The target was the bacterial endolytic peptidoglycan transglycosylase RlpA, an enzyme that cuts glycan strands in the cell wall.

Target sequence: MIKLTATLRTLLTASCLLAAAPLASAHSGSVTKTFEGAASWYGPGFHGRQTANGEIYDMNSLTAAHPSLPFGTRVRVTNEATNESAVVRINDRGPYAKGRIIDLSKGAAEDIGLLSSGVARVTVEVLSNA

The starting design was a helical minibinder of 92 residues: MTLEELKEEFIKFMEEQYKKVGLPEEFEKAKKSFLELLKEAEKKGSRKEYISVHYTANASLAHIMHQKGGDDEEFKKKQDEFEDKFEELDAQ

The predicted pose of the binder on its target:
């Protein structure tokens, strides 16, 4: 098994690919909950208003509304049609419409290709620092 | 129905809801922003973006109506009806 080092030198591209390294960067963003449902984004009626946590809505920030997650919670939102993802911070409440699980800032919607459709099915993964 | 008819009907729906919860000045601001986004979609020639502005305006209206306690069953039904119209036009 010690000979593996010499072989590894020739399999440089094969093994180290690895693998290993990326995960060691396992920074804590582990997934604690997953939701699926419809997402939209804040349109023209909410520009410049305070969100439920008291911030002013900034369409270029990566933020979102969720009906119950604590403010400051970070979630990864993946658009199932595009497979693009963005990490957003919860700073508002809602949506409360049936089937809607999250509303995104305009910037977040743009990052995941939701802007032109206005609505899409998403997966939402709650991230922790642990 | 045409995109122009959709626009006029949705503006009327916004007006009714904003006035119902005592926000007529906010309606005027929302209408202005809605029309500006529609103008940008028209400038690009993007039918899909034009309809998308309606979806997102409907989402924003729902947040405001909920904050003001105006999101009763009648409101939710009308929202669903508009989303059906958006989907129908989007499929063309």
């Amino acid at each position: 098994m010690i000979k593996l080092t010499a072989t590894l030198r020739t399999l440089l591209t094969a093994s180290c690919l690895l693998a290993a390294a990326p995960l060691a960067s396992a920074h804590s963003g582990s997934v604690t909950k997953t939701f699926e449902g419809a997402a939209s984004w804040y349109g023209p009626g909410f520009h410049g208003r305070q969100t439920a946590n008291g911030e002013i809505y900034d369409m270029n920030s990566l933020t979102a509304a969720h009906p119950s997650l604590p403010f400051g919670t970070r979630v990864r939102v993946t658009n199932e049609a595009t497979n693009e993802s963005a990490v957003v911070r919860i700073n508002d409440r809602g949506p409360y419409a049936k089937g809607r699980i999250i509303d995104l800032s305009k910037g977040a919607a743009e990052d995941i290709g939701l802007l032109s459709s206005g609505v899409a099915r998403v997966t939402v993964e709650v991230l922790s620092n642990a | 129905m045409t995109l122009e008819e959709l626009k006029e009907e949705f503006i009327k729906f916004m007006e009714e809801q904003y006035k119902k919860v005592g926000l007529p000045e906010e309606f005027e601001k929302a209408k202005k922003s809605f029309l500006e986004l529609l103008k940008e979609a028209e400038k690009k020639g993007s039918r899909k973006e034009y309809i998308s502005v309606h979806y997102t305006a409907n989402a924003s209206l729902a947040h405001i109506m909920h904050q003001k306690g105006g999101d009763d069953e009648e409101f939710k039904k009308k929202q669903d009806e508009f989303e059906d119209k958006f989907e129908e036009l989007d499929a063309q």

The site on RlpA consisted mostly of loops, including Tyr42 to Phe46, Asp92 to Lys98 and Leu114 to Val119, along with Arg100 and strand residues such as Ser40, Trp41, Arg49 and Asp103. The binder faced it mainly with helix 3. All structures and outcomes here were computed rather than measured, and real binding may differ.

## Step 1: p.Gln67Arg

The starting design served as the first lead. Its Gln67, on helix 3, lay against target Phe46 and was replaced with arginine. The variant ranked worse and could not be placed reliably on the target. A positive charge near target Arg49 may have been unfavorable.

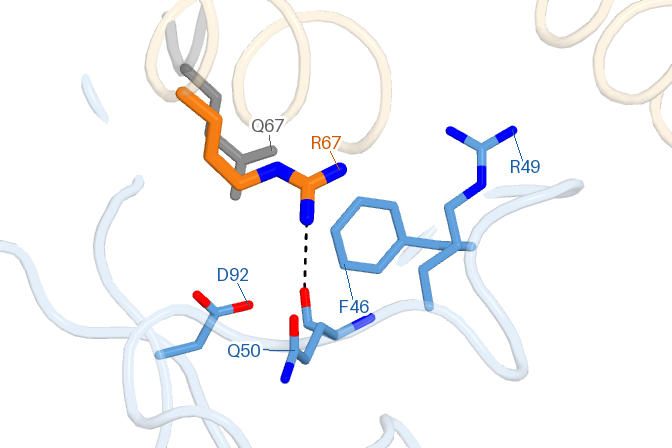
Binder p.Gln67Arg near target Phe46 and Arg49, with the old side chain gray, the new one orange and target residues blue. These views use one predicted model apiece and draw its polar contacts as dashes; the text follows the consensus of the predictions, so the two can differ.

## Step 2: p.Ser52Gln

Binder Ser52, on helix 3, hydrogen-bonded to the backbone of target Leu115, Ser116 and Gly118 and rested against Ser117. Glutamine in its place was predicted to diminish binding. The binder's position became uncertain, perhaps because a longer side chain could not fit so close to the loop backbone.

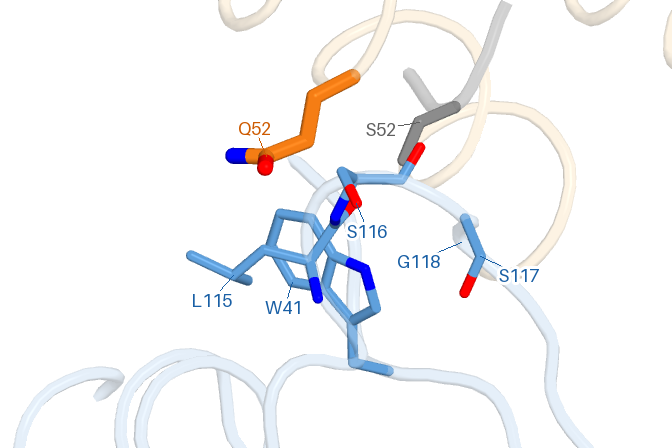
Binder p.Ser52Gln beside target Trp41 and the Leu115 to Gly118 loop.

## Step 3: p.Glu83Arg

This substitution reversed the charge of binder Glu83, a helix 4 residue that formed a salt bridge with target Arg100. It came out behind in the prediction. No dependable arrangement of the complex emerged, but repulsion between the new arginine and target Arg100 was a plausible cause.

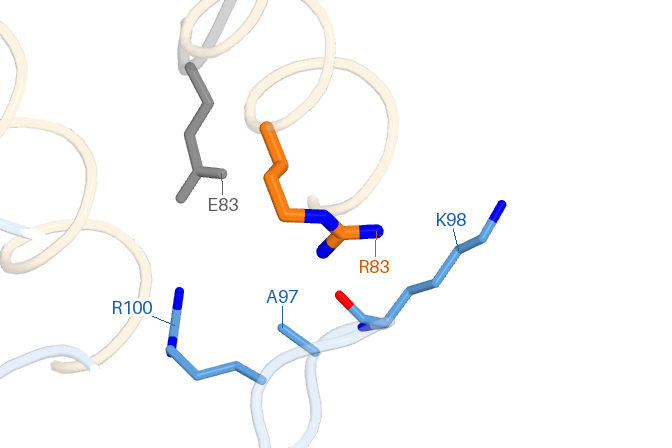
Binder p.Glu83Arg with target Ala97, Lys98 and Arg100.

## Step 4: p.Tyr55Asn

Asparagine replaced binder Tyr55, which reached from helix 3 to cover target Gly118 and Val119. Predicted affinity was lower. The modelled placement was too doubtful to supply new contacts. Asparagine is a relatively poor helix former, so the cost may have come from the residue introduced as much as from the ring removed.

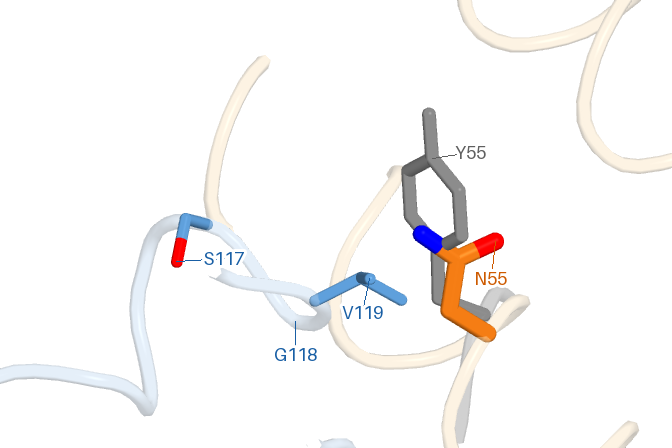
Binder p.Tyr55Asn facing target Gly118 and Val119.

## Step 5: p.Ala59Asn

Binder Ala59, in the middle of helix 3, only grazed target Ser40, Trp41, Arg100 and Asp103. With asparagine there, the modelled interface improved greatly, and the variant became the current lead.

The new residue hydrogen-bonded to target Ser40 and Asp103 and to the Trp41 backbone, while binder His63 gained contact with target Tyr96. An amide can both donate and accept hydrogen bonds, and it probably satisfied polar groups to which alanine's methyl had nothing to offer.

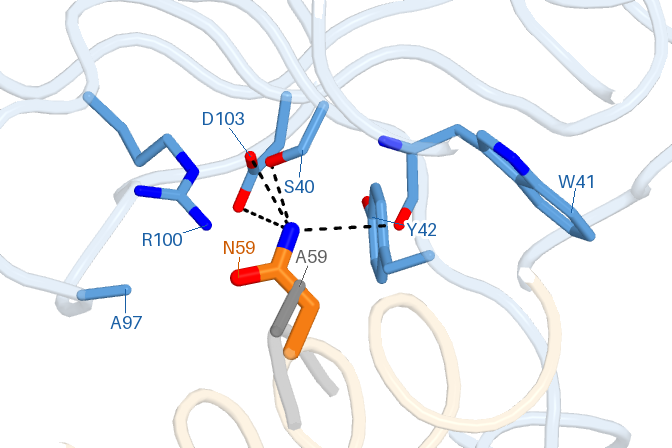
Binder p.Ala59Asn among target Ser40, Trp41 and Asp103.

## Step 6: p.Ser60His

In the current lead, Ser60 on helix 3 hydrogen-bonded to the backbone of target Gly43 and Pro44 and sat against the proline. The histidine variant ranked far worse, with no convincing bound arrangement. Its ring was probably too bulky for a spot where helix and loop ran so close.

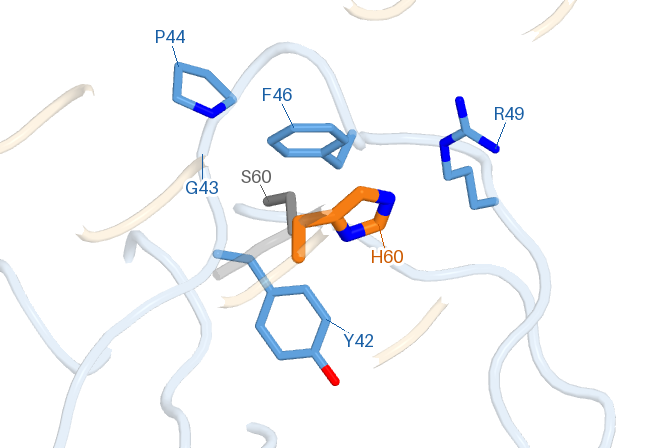
Binder p.Ser60His next to target Gly43, Pro44 and Phe46.

## Step 7: p.Lys48Ala

Binder Lys48, early in helix 3, leaned on target Ser117. Shortening it to alanine lowered predicted affinity. The alanine made only a glancing contact with target Ser116, suggesting that lysine's long chain had provided useful packing at this edge of the site.

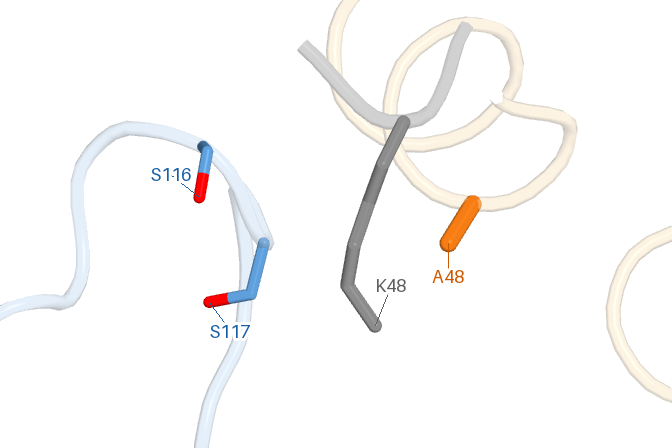
Binder p.Lys48Ala with target Ser116 and Ser117.

## Step 8: p.Ser33Val

On helix 2, binder Ser33 scarcely reached target Pro44. When it became valine, the modelled interface deteriorated sharply. Valine did settle against that proline, so the contacts did not explain the result. Its branched side chain may have disturbed how the binder's helices sat together.

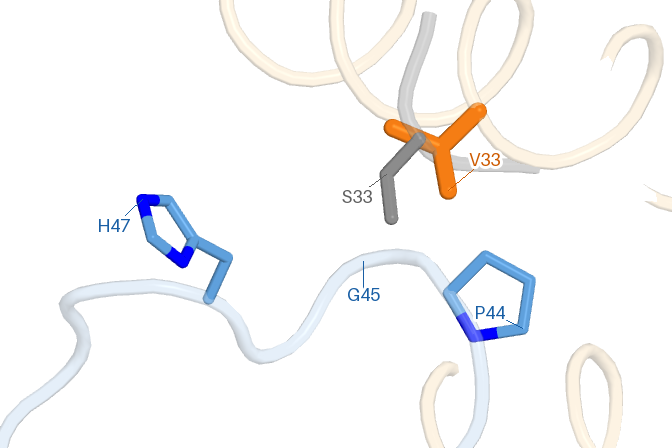
Binder p.Ser33Val near target Pro44, Gly45 and His47.

## Step 9: p.Ser60Tyr

Tyrosine was tried in place of binder Ser60, the hydrogen-bonding partner of the target backbone at Gly43 and Pro44. It came out far behind in the prediction and gave no trustworthy placement. As with histidine, the likely problem was a large ring in a narrow space.

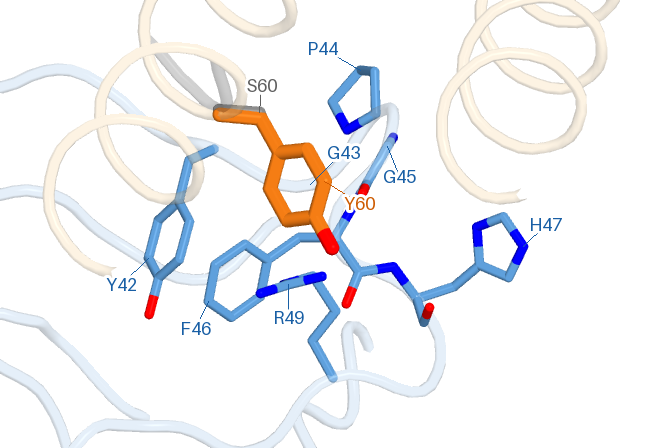
Binder p.Ser60Tyr, laid onto the current lead's pose, with target Gly43, Pro44 and Phe46.

## Step 10: p.Ser52Asn

Binder Ser52, which in the current lead rested on target Ser117, was changed to asparagine. The design ranked worse. Asparagine kept that contact and hydrogen-bonded to the backbone of target Ser116 and Ser117, and binder Ser33 came against target Pro44. These gains did not account for the outcome, although the results for both amides suggested that serine's small size mattered.

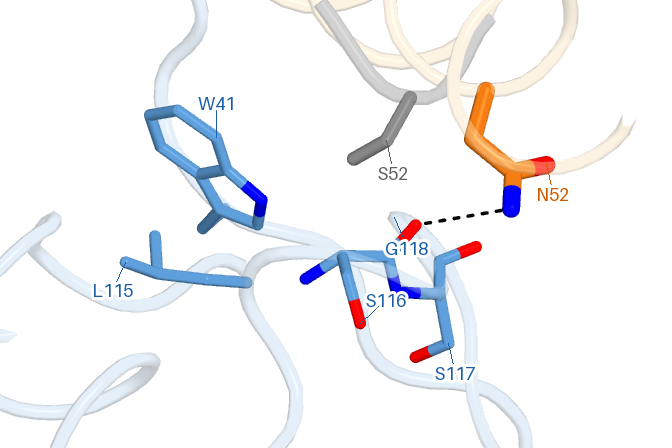
Binder p.Ser52Asn beside target Trp41, Ser116 and Ser117.

## Step 11: p.Asp71Phe

Binder Asp71, in the loop after helix 3, had no consistent contact with the target. Phenylalanine there was predicted to boost binding, and it joined p.Ala59Asn in the current lead.

The new ring lay against target Tyr96, and binder Gln79 on helix 4 gained a hydrogen bond to that tyrosine's backbone. An aromatic side chain probably extended the interface by covering a surface poorly suited to a short, charged one.

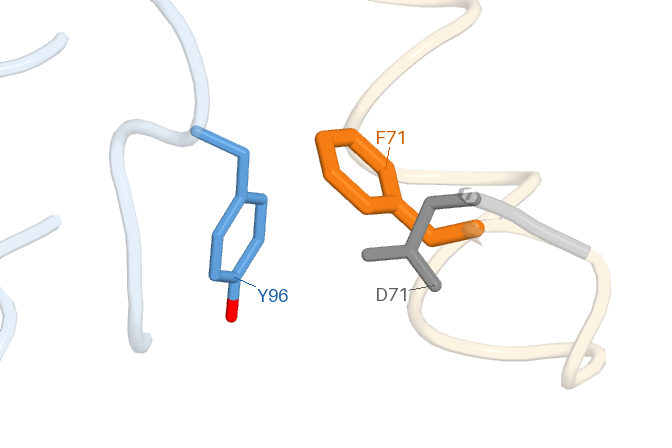
Binder p.Asp71Phe with target Tyr96.

## Step 12: p.Thr56Arg

Binder Thr56, on helix 3, touched target Trp41 and Gly118, and its backbone hydrogen-bonded to that of target Gly43. Predicted affinity was much lower with arginine, and the binder had no well-defined position. A place where the backbones met probably left no room for so long a side chain.

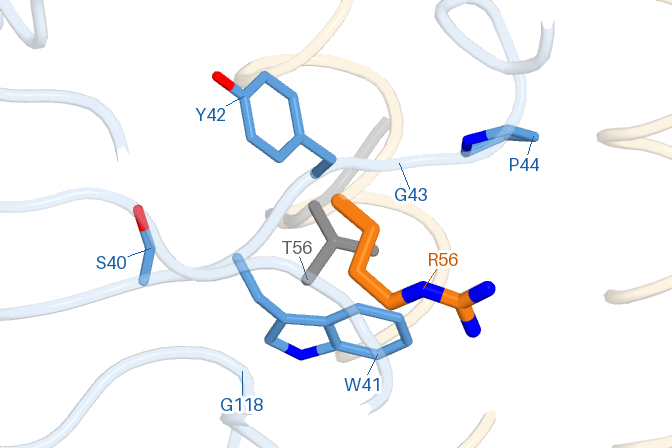
Binder p.Thr56Arg among target Trp41, Gly43 and Gly118.

## Step 13: p.Leu23Trp

Tryptophan replaced Leu23, a binder loop residue that just brushed target Arg49. The variant ranked far worse. The indole reached that arginine, but binder Phe34 lost contact with target Pro44, and binder Ser52 and Thr56 lost their hydrogen bonds to the target backbone at Leu115 and Gly43, respectively. Added bulk at the rim may have shifted the binder as a whole.

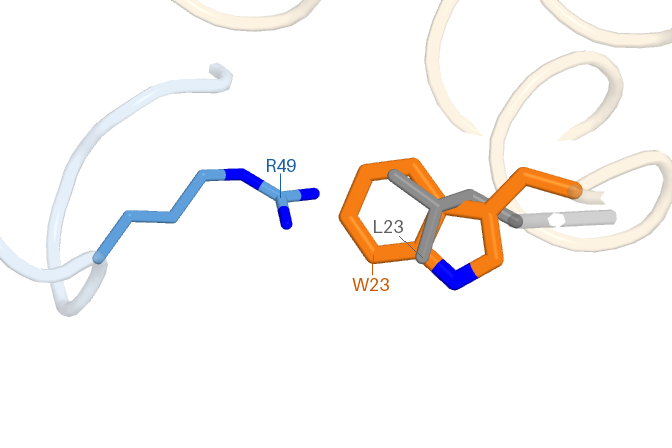
Binder p.Leu23Trp near target Arg49.

## Step 14: p.Leu23Tyr

The same binder leucine, at the fringe of target Arg49, was next changed to tyrosine. This was predicted to diminish binding greatly. Tyrosine found no steady partner, binder Phe34 and Ala57 came away from target Pro44, and the backbone bond between binder Thr56 and target Gly43 was again lost. Both aromatic residues seemed to disturb the fit well beyond their own loop.

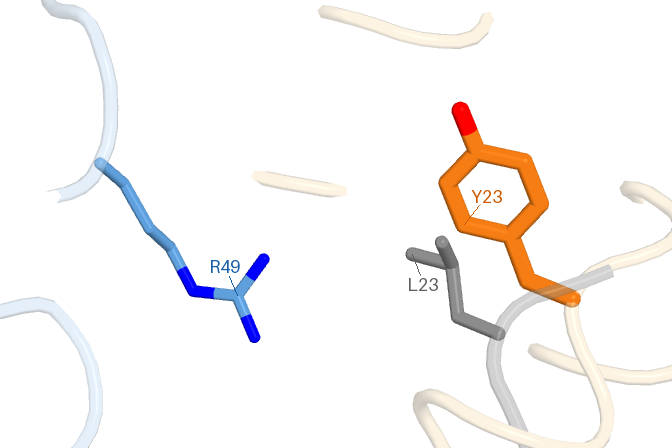
Binder p.Leu23Tyr near target Arg49.

## Step 15: p.His66Arg

Binder His66, late in helix 3, both packed against and hydrogen-bonded to target Tyr96. With arginine, the modelled interface deteriorated severely.

Arginine still touched target Tyr96 and also engaged Arg93, through packing and a hydrogen bond to its backbone. Binder His63 bonded to that backbone too. However, target Tyr96 lost its hydrogen bonds with binder positions 66 and 79 and its contact with binder His63. The compact histidine probably supported an arrangement around the tyrosine that the new contacts could not replace.

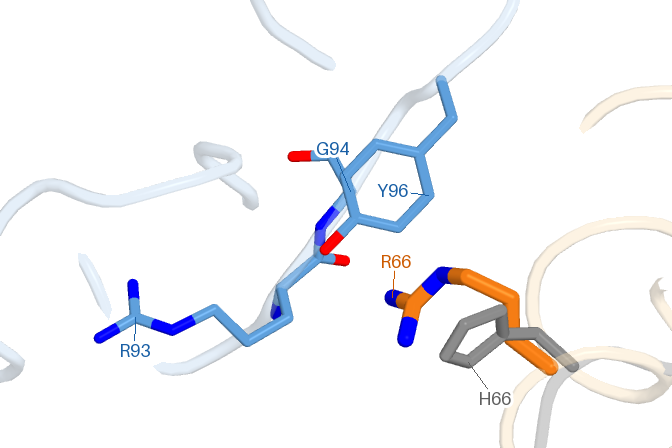
Binder p.His66Arg with target Arg93, Gly94 and Tyr96.

## Step 16: p.Ser60Gly

Glycine removed the side chain of binder Ser60, which in the current lead hydrogen-bonded to the target Gly43 backbone. It came out behind in the prediction.

The glycine made a backbone hydrogen bond with target Tyr42, and binder Glu49 met target Ser116. Meanwhile binder Phe34 left target Pro44, and binder Ser52 lost its bonds to the target backbone at Leu115 and Gly118. Serine apparently suited position 60 by being small while still carrying a hydroxyl.

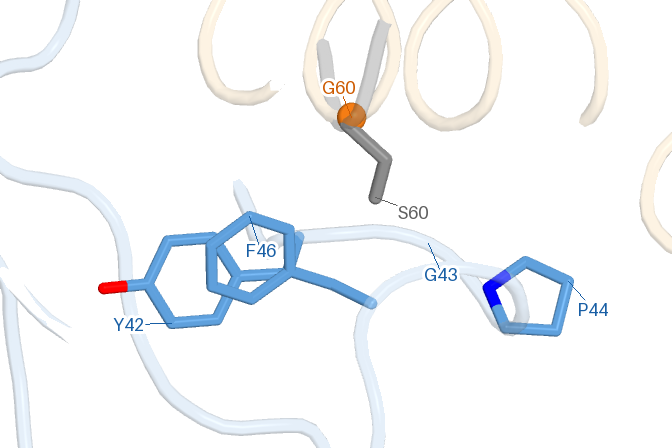
Binder p.Ser60Gly beside target Tyr42, Gly43 and Pro44.

## Step 17: p.Thr56Gly

Glycine was also tried at binder Thr56, which lay against target Trp41 and Gly118 and shared a backbone hydrogen bond with Gly43. Predicted affinity was much higher, and the substitution was carried into the current lead.

Glycine itself only skimmed target Trp41 to Pro44. Nearby, binder Ser52 gained hydrogen bonds to target Trp41, including through its own backbone, and binder Asn59 settled against target Tyr42. Binder Phe34 and Lys48 lost their packing with target Pro44 and Ser117, and binder Ser52 its bond to the target Ser116 backbone. Removing the branched side chain may have let helix 3 seat more closely, outweighing these losses and glycine's usual cost to a helix.

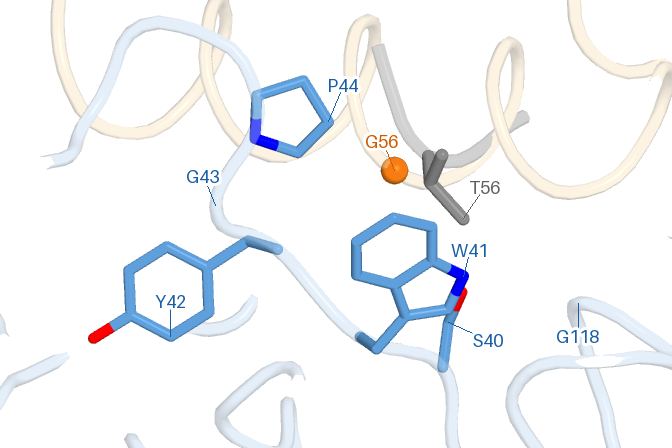
Binder p.Thr56Gly with target Trp41, Tyr42, Gly43 and Gly118.

## Step 18: p.Glu83Leu

Binder Glu83, still paired with target Arg100, was replaced by leucine. The variant ranked about the same, and the current lead kept glutamate. Leucine made only faint contact with target Ala97 and Arg100. The salt bridge therefore seemed dispensable here, and the earlier result with arginine more likely reflected the added positive charge.

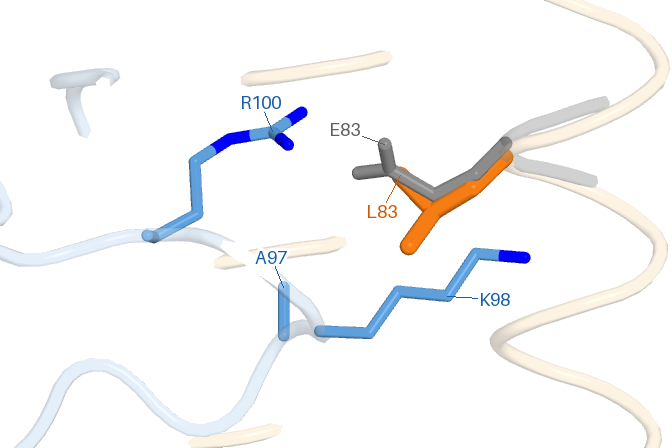
Binder p.Glu83Leu near target Ala97 and Arg100.

## Step 19: p.Tyr55Ser

Serine replaced binder Tyr55, removing the ring that covered target Gly118 and Val119. Predicted affinity was essentially unchanged, and the substitution was not kept.

Serine had no lasting target contact. Binder Ser33 gained a hydrogen bond to the target Gly45 backbone, and binder Glu49 and Val53 met target Leu115 and Trp41, respectively. Bonds from the binder Ser52 backbone to target Trp41 and from binder Asn59 to target Ser40 were lost. These shifts may have balanced out. Asparagine had been tested in an earlier lead, so either the residue or its surroundings could explain the difference.

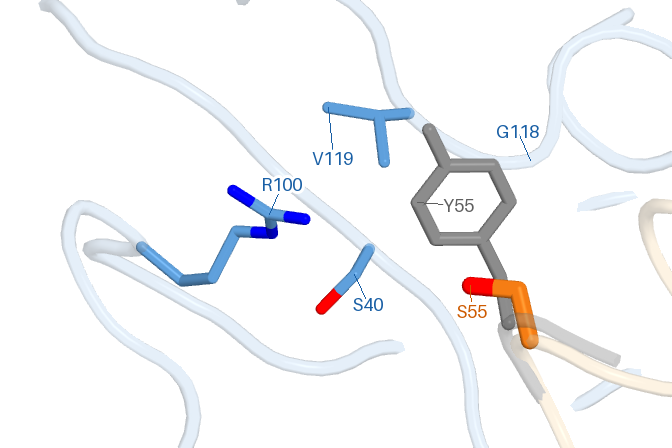
Binder p.Tyr55Ser with target Ser40, Gly118 and Val119.

## The resulting design

The best design was that of step 17, combining p.Thr56Gly, p.Ala59Asn and p.Asp71Phe. It ranked far better than the start, and its interface was predicted with confidence.

Final sequence: MTLEELKEEFIKFMEEQYKKVGLPEEFEKAKKSFLELLKEAEKKGSRKEYISVHYGANNSLAHIMHQKGGFDEEFKKKQDEFEDKFEELDAQ

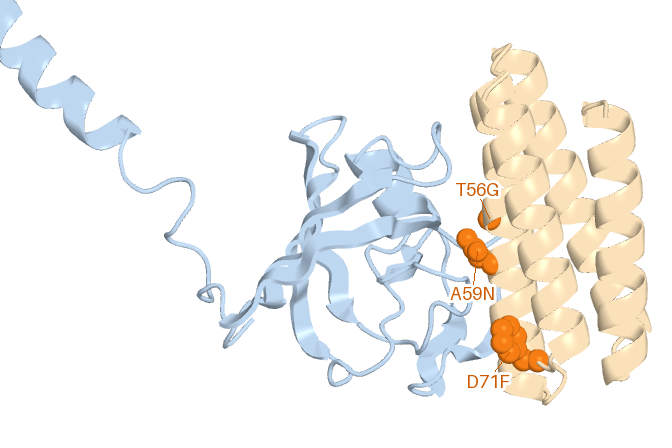
The whole final complex, with the target pale blue, the binder pale orange and the side chains that differ from the start as orange spheres.

## What the predictions favored

The predictions favored a helix 3 lying close along target Ser40 to Pro44, with glycine at binder position 56, serines at 52 and 60, and asparagine at 59 to bond with target Ser40 and the Trp41 backbone. Around target Tyr96, they favored histidine at binder position 66 and an aromatic ring at 71. Binder His63, Ile64 and Gln67 covered target Phe46, although His63 and Ile64 were never varied. The binder's Tyr55 ring and Glu83 salt bridge each appeared replaceable in the final design.

The changes to avoid in the binder, as modelled, were larger side chains at 52, 56 and 60, arginine at 66, 67 or 83, and large aromatics at 23. Valine at 33, alanine at 48, asparagine at 55 and glycine at 60 also ranked worse where tested. A new contact alone was a poor guide, since several variants gained one and still fell behind in the prediction.